The target was a DUF4258 domain-containing protein from a Candidatus Woesearchaeota archaeon.

Target sequence (residues unprefixed): MKFSNIIIEDKIKEKILTKHRVEAEEIKRVLLSNPLVLRAKYERYMAIGKDEIYLTIIFESKKDITSIITAYHSSEAQIKLYKKKKF

Starting antibody Fv (H: heavy, L: light, each numbered sequentially): VH: QVQLVQSGAEVKKPGASVKVSCETSGYTDDDYDMSWVRQAPGHGLEWMGWITNELGDTNYAQKLQGRVTMTTDTSTSTAYMELRSLRSDDTAVYYCARDELSGIYLDYWGQGTLVTVSS VL: DIQMTQSPSSVSASVGDRVTITCRASQGIDFSLAWFQHKPGKAPKLLIYAADILQSGVPSRFSGSGSGTDFTLTISSLQPEDFATYYCQQTGRSRLTFGQGTRLEIK

This is the structural model for those sequences.
Amino acid sequence: MKFSNIIIEDKIKEKILTKHRVEAEEIKRVLLSNPLVLRAKYERYMAIGKDEIYLTIIFESKKDITSIITAYHSSEAQIKLYKKKKF
Amino acid sequence: QVQLVQSGAEVKKPGASVKVSCETSGYTDDDYDMSWVRQAPGHGLEWMGWITNELGDTNYAQKLQGRVTMTTDTSTSTAYMELRSLRSDDTAVYYCARDELSGIYLDYWGQGTLVTVSS
Amino acid sequence: DIQMTQSPSSVSASVGDRVTITCRASQGIDFSLAWFQHKPGKAPKLLIYAADILQSGVPSRFSGSGSGTDFTLTISSLQPEDFATYYCQQTGRSRLTFGQGTRLEIK
């Protein structure tokens, strides 16, 4: 999946930074790193990827707009999922 | 560290309602969803529905539509499942289970709450 | 909704045996399948997720395989503590569904 028009609202950016110590630039780098992408509930998706560290990113995708819902450091289970299923 | 602690057993009459609570600790609950699963005596596991903790969106098992309501209270880190118009075949152990985003797996479970519906 | 069908409904085996339990989805779910162990009086325990990934703390005698519609859980050398009911669960659609269960009994 290619990502364009990545939108992270200021309120979401602030929450992710304070709760999870993840910066918006890290989110963007991971999305551009060819992450493992899974369909999620409703029209959400989960991306798991590594740039410097493993992040899990929840987003909505409509047309060419990617709207970030949340992001956090990947759990051990999610890293195993990435390693096993990416390829 | 991660704990899900459920409310105690309940005995109800047909036609009544029950509300089971699930208090969570040891994780950031607005990043995880909650599923509810039950097991009637002599039967298998039955998924009842999920609720997203942050937004409160819900999805219920088709057979329970109209009888079940799932809610959360973030101020107390507690999820609730209410089942209305109880019937004898609603007698079951009810579980809350942490839903690792998108329902990929249910990794932490509450201890279970026995609900008995008898006349 | 996706129907999950397990086979067999029950199996009787001896300690040390290799046991295989199968699960079939009514539609393709890629690798979106979990396996649970359930013992009376306890909460279900996650064994396998994403069809073949072993959950942390689960003994390596448990393994999973399959994709699409056909999945298996294998216990390579049955132990006394493995007496339980086993459930598959699809996780590839918004409404989750369990298989009907497979009861494993020790001879």

All structures and outcomes here were computed, with nothing measured in a lab.

## Round 1: CDR-H2 and CDR-L1

Predicted affinity following H:E54->Y and L:S32->L turned out higher. H:E54 had formed a salt bridge with K15, whereas the tyrosine lay against R44 and I69 and hydrogen-bonded to R44. A ring with a polar tip plausibly suited this partly charged, partly greasy patch. L:32 made no lasting target contact either way, though its contribution could not be separated. Both substitutions entered the parent sequence.

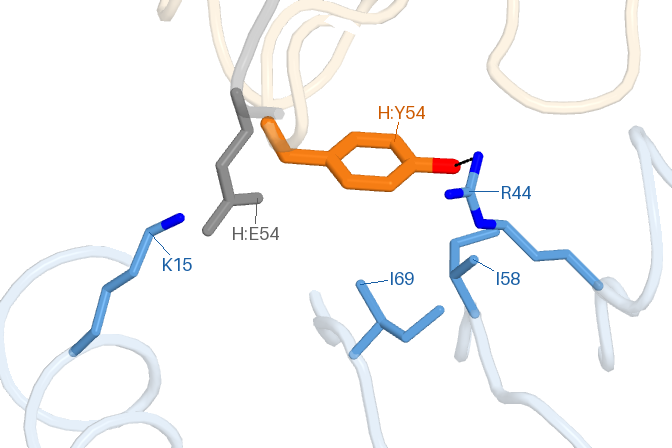
H:E54->Y, with the old side chain gray, the new one orange, and target residues K15, R44, I58 and I69 blue. These views use one predicted model apiece and draw its polar contacts as dashes; the text goes by what most predictions agree on, which may be fewer bonds.

## Round 2: CDR-H2 and CDR-L2

The computed effect of H:N59->F, L:A50->K and L:D52->S on binding was strongly detrimental. In the parent sequence, H:N59 grazed Y42, while K85 was held by the L:A50 backbone and a salt bridge from L:D52. The variant could not be placed reliably, so I could only infer that removing an acid and adding a lysine beside K85 was unfavorable.

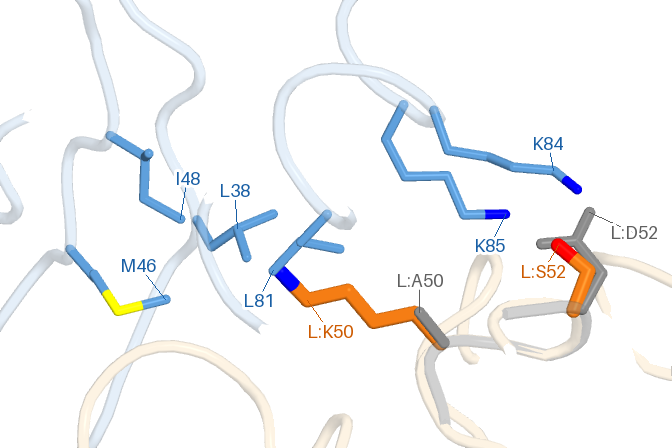
L:A50->K and L:D52->S, overlaid on the parent's pose, with L38, M46, I48, L81, K84 and K85.

## Round 3: The start of CDR-L2

In the modelled complex, the variant with L:Y49->M and L:A50->N bound less favorably than the parent sequence. Methionine kept the framework tyrosine's contact with A77 but lost its hydrogen bond to that residue's backbone. L:N50 leaned on L81 instead of bonding to K85. Heavy-chain contacts shifted too, but losing polar anchors on this target helix seemed a likely cost.

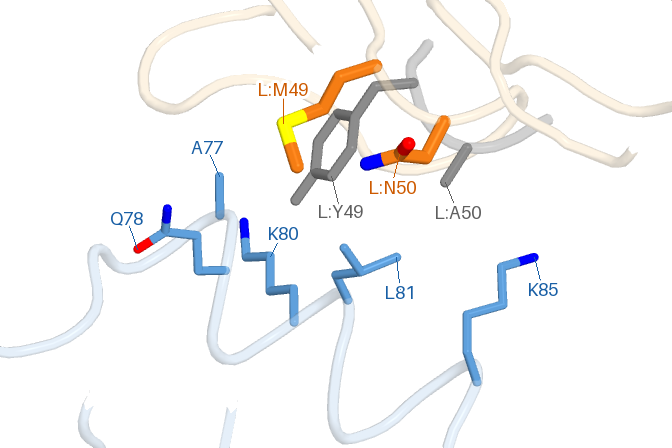
L:Y49->M and L:A50->N beside A77, Q78, K80, L81 and K85.

## Round 4: Two heavy loops and the light framework

With H:D31->E, H:T52->S and L:Y49->R, predicted affinity came out much lower. H:D31 had hydrogen-bonded to target H20, which the longer glutamate only brushed, and serine lost the threonine's faint contact with K41 and R44. L:R49 preserved the tyrosine's interactions with A77, although H:Y105 came away from that residue. Several small losses may have added up.

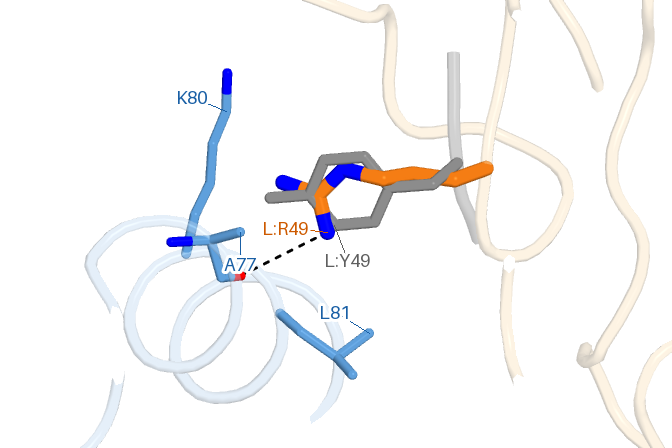
L:Y49->R beside A77, K80 and L81.

## Round 5: Two aromatic positions

The modelled effect of H:W50->Y and L:Y49->E on binding was severely detrimental. The tryptophan had covered both K41 and Y42, but the smaller tyrosine reached only Y42. L:E49 scarcely met A77 and lost the hydrogen bond, and the salt bridge from H:D57 to R44 also went. Reduced aromatic coverage at either site could have contributed.

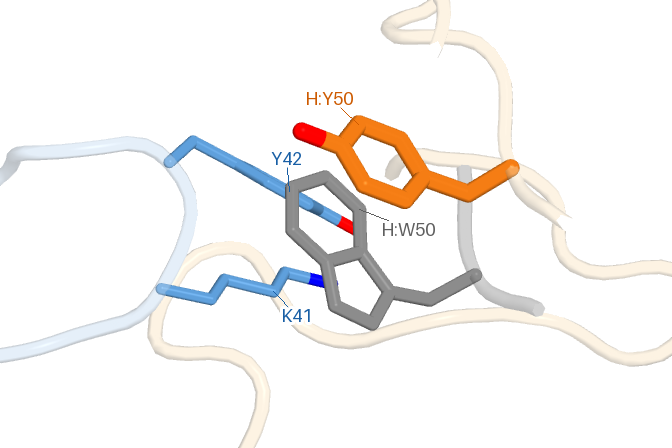
H:W50->Y beside K41 and Y42.

## Round 6: CDR-H2 and both third loops

The variant carrying H:D57->E, H:S102->G and L:L96->T was predicted to bind more favorably than the parent sequence. H:E57 retained the Y42 packing and R44 salt bridge, and L:96 stayed off the target. H:S102 had rested on A40 and M46, whereas glycine only skimmed that surface. Meanwhile H:E100 gained packing against M46, and H:I104 against L81. Glycine perhaps let its neighbors settle closer, though it was not tested alone. All three substitutions were carried forward.

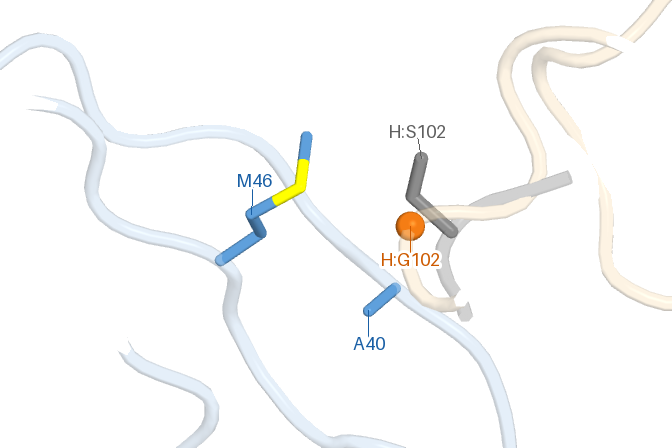
H:S102->G beside A40 and M46.

## Round 7: Neighbors in CDR-L3

Computed affinity after L:G92->A and L:R93->G was higher. Neither position engaged the target steadily, before or after. Elsewhere, H:T52 and H:D99 closed against K41, while the H:T58 backbone lost its hydrogen bond to Y42. The benefit was presumably indirect, perhaps through loop shape or less positive charge facing a lysine-rich target. Both substitutions joined the parent sequence.

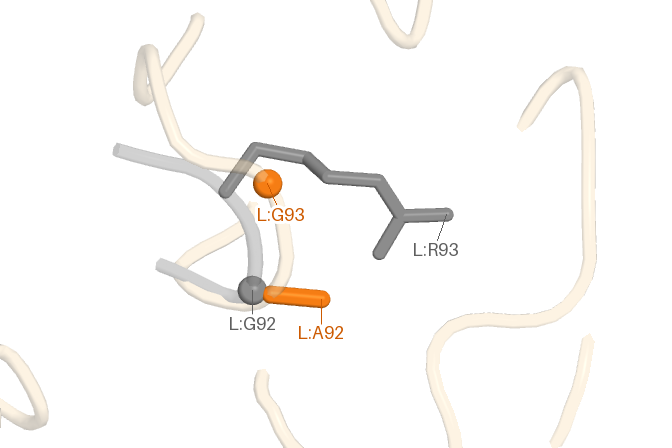
L:G92->A and L:R93->G, with no target residue near enough to draw.

## Round 8: CDR-H1 and CDR-H2

The predicted effect of H:D29->F, H:T52->S and H:N53->D on binding was detrimental. Of these positions only H:52 had held the target, and serine, lacking threonine's methyl group, let go of K41. H:D99 also lost its K41 packing, H:D31 traded target H20 for K19, and H:Y54 moved from I69 to K15. A looser fit around K41 was one plausible cause.

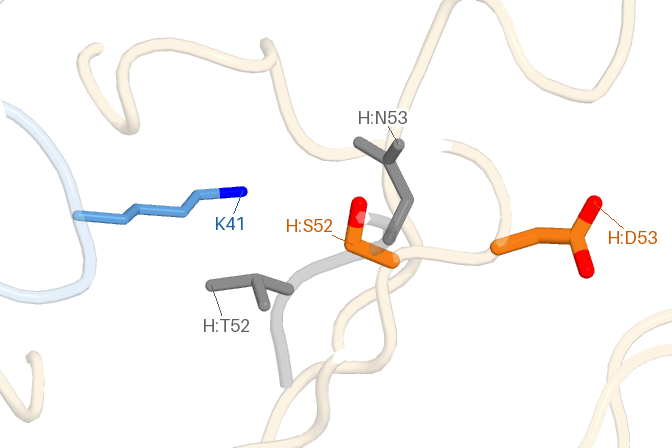
H:T52->S and H:N53->D, shown with K41.

## Round 9: CDR-H2 and CDR-L3

In the computed complex, the variant with H:G56->D and L:R95->P bound far less favorably than the parent sequence. Neither site had a stable target contact in either form. Yet H:D33 and H:T52 lost packing against K41, and H:E57 against Y42, despite new contacts from H:N59 and H:E100. Removing glycine and introducing proline both restrict a backbone, so altered loop shapes may have been responsible.

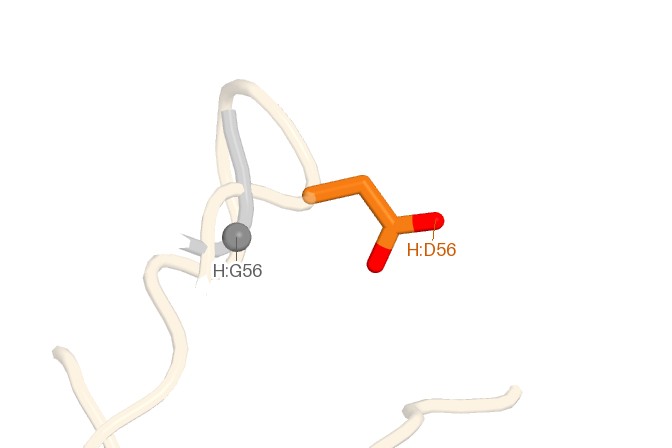
H:G56->D, with no target residue within drawing range.

## Round 10: H:29 and H:52 as a pair

Predicted affinity following H:D29->F and H:T52->S turned out lower. H:29 again stayed clear of the target, and H:S52 again released K41. Packing of H:D33 and H:D99 on K41 and of H:E57 on Y42 disappeared, while H:Y54 picked up K15 and T70. A decline therefore did not require round 8's H:N53->D. I suspected the serine, but the pair was never split.

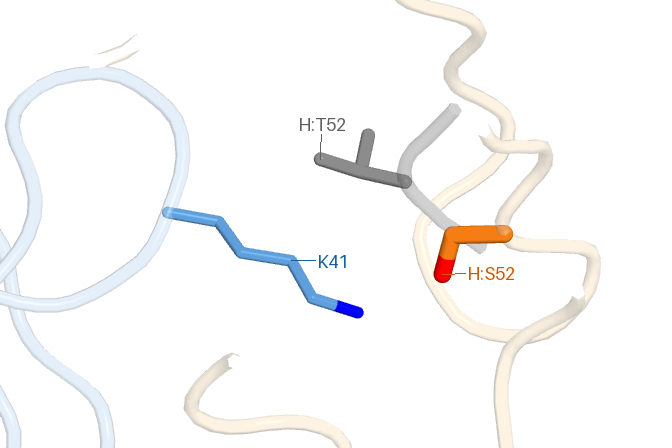
H:T52->S beside K41.

## Round 11: Two tryptophans

The computed effect of H:E57->W and H:D99->W on binding was highly unfavorable. The rings still lay against Y42 and K41 respectively, but could not replace the acids' salt bridges to R44 and K41. H:E100 also lost its backbone hydrogen bond to K41 and its M46 contact. Bulk seemed a poor replacement for charge pairing on this basic surface.

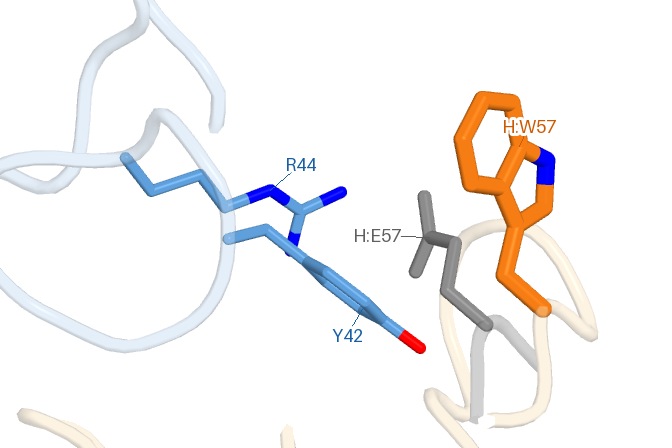
H:E57->W beside Y42 and R44.

## Round 12: Three heavy-chain loop positions

The variant with H:D29->F, H:N53->D and H:G56->D was modelled as binding less favorably than the parent sequence. None of these positions held the target before or after, so direct contacts offered no explanation. H:T52 and H:D99 lost their K41 packing, and M46 passed from H:E100 to H:I104. The fit around K41 appeared sensitive to surrounding loop residues even with the threonine retained.

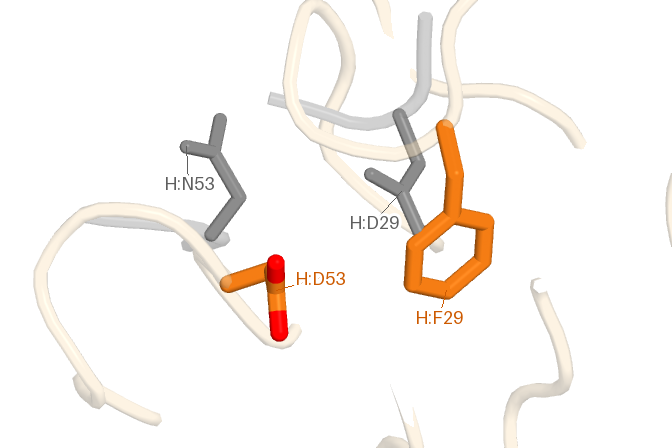
H:D29->F and H:N53->D, with no target residue close enough to show.

## Round 13: Within CDR-H3

After H:G102->E and H:I104->F, predicted affinity was much lower. Glutamate pressed against A40 and I58, where glycine had made only glancing contact with the target. Phenylalanine went to K41, abandoning the isoleucine's hydrophobic partners L38 and L81. H:E100 lost its hold on K41 and M46, suggesting that the larger side chains had displaced the loop.

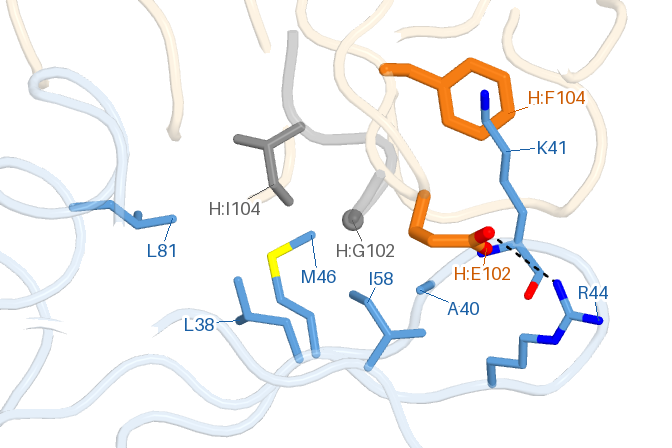
H:G102->E and H:I104->F among L38, A40, K41, R44, M46, I58 and L81.

## Round 14: The second loop of each chain

The predicted effect of H:T52->Q, L:D52->Y and L:I53->W on binding was strongly detrimental. Previously H:T52 had touched K41, L:D52 had paired with K85, and L:I53 had nestled among K80, L81 and K84. The variant gave no trustworthy pose, leaving crowding and the missing acid as guesses. Round 2, which also could not be placed, had likewise removed L:D52.

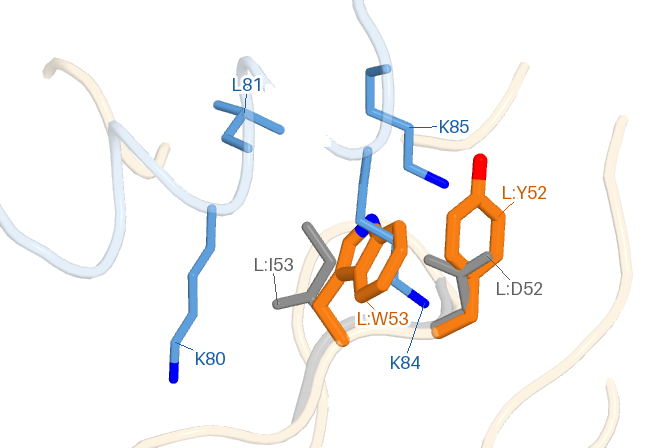
L:D52->Y and L:I53->W, overlaid on the parent's pose, with K80, L81, K84 and K85.

## Round 15: H:33 and H:54

In the modelled complex, the variant with H:D33->Q and H:Y54->I bound far less favorably than the parent sequence. Neutral glutamine lost the aspartate's salt bridge to K41 and only grazed it, and the H:D99 bridge to that lysine went too. Isoleucine kept I69 but gave up R44. I read this mainly as the K41 network coming apart, although either substitution could have mattered.

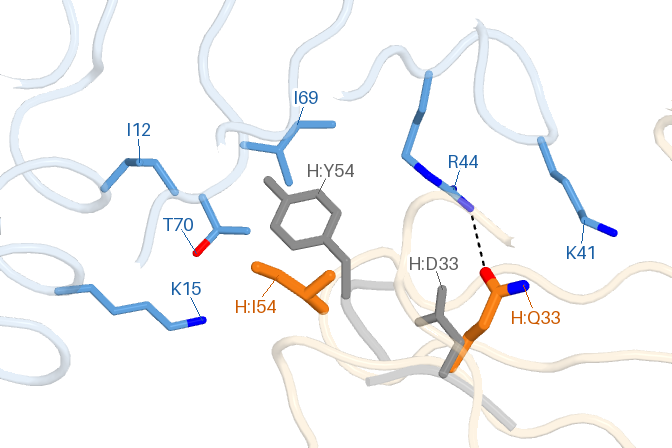
H:D33->Q and H:Y54->I among I12, K15, K41, R44, I69 and T70.

## What the predictions favored

The best design emerged in round 7 and combined H:E54->Y, H:D57->E, H:S102->G, L:S32->L, L:G92->A, L:R93->G and L:L96->T. Its interface was modelled confidently, and its predicted binding was far better than that of the starting antibody.

Final sequence: VH: QVQLVQSGAEVKKPGASVKVSCETSGYTDDDYDMSWVRQAPGHGLEWMGWITNYLGETNYAQKLQGRVTMTTDTSTSTAYMELRSLRSDDTAVYYCARDELGGIYLDYWGQGTLVTVSS VL: DIQMTQSPSSVSASVGDRVTITCRASQGIDFLLAWFQHKPGKAPKLLIYAADILQSGVPSRFSGSGSGTDFTLTISSLQPEDFATYYCQQTAGSRTTFGQGTRLEIK

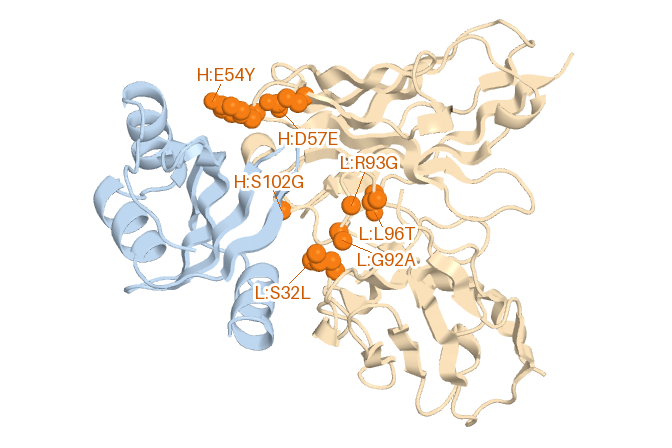
The whole final complex, with the target pale blue, the binder pale orange and side chains that differ from the start as orange spheres.

Because substitutions always came in groups, preferences at single positions remained inferences. Above all, the predictions favored enclosing K41, with acids at H:33 and H:99, tryptophan at H:50, threonine at H:52 and backbone hydrogen bonds from H:E100 and H:L101. Further acids at H:30, H:57 and L:52 met K19, R44 and K85 respectively, while H:D31 hydrogen-bonded to target H20.

Around those charges, they favored tyrosine at H:54 against R44 and I69, and tyrosines at H:105 and L:49 on A77. Aliphatic side chains suited H:101 (on I58 and Y72), H:104 (on L38 and L81) and L:53 (on K80, L81 and K84), with L:F31 covering L38 and K85 and a minimal residue at H:102.

They disfavored variants that neutralized the acids facing K41, R44 or K85, replaced H:W50 or L:Y49, or added bulk at H:102, H:104 or L:53. Even substitutions away from the target fared poorly when the packing around K41 loosened with them.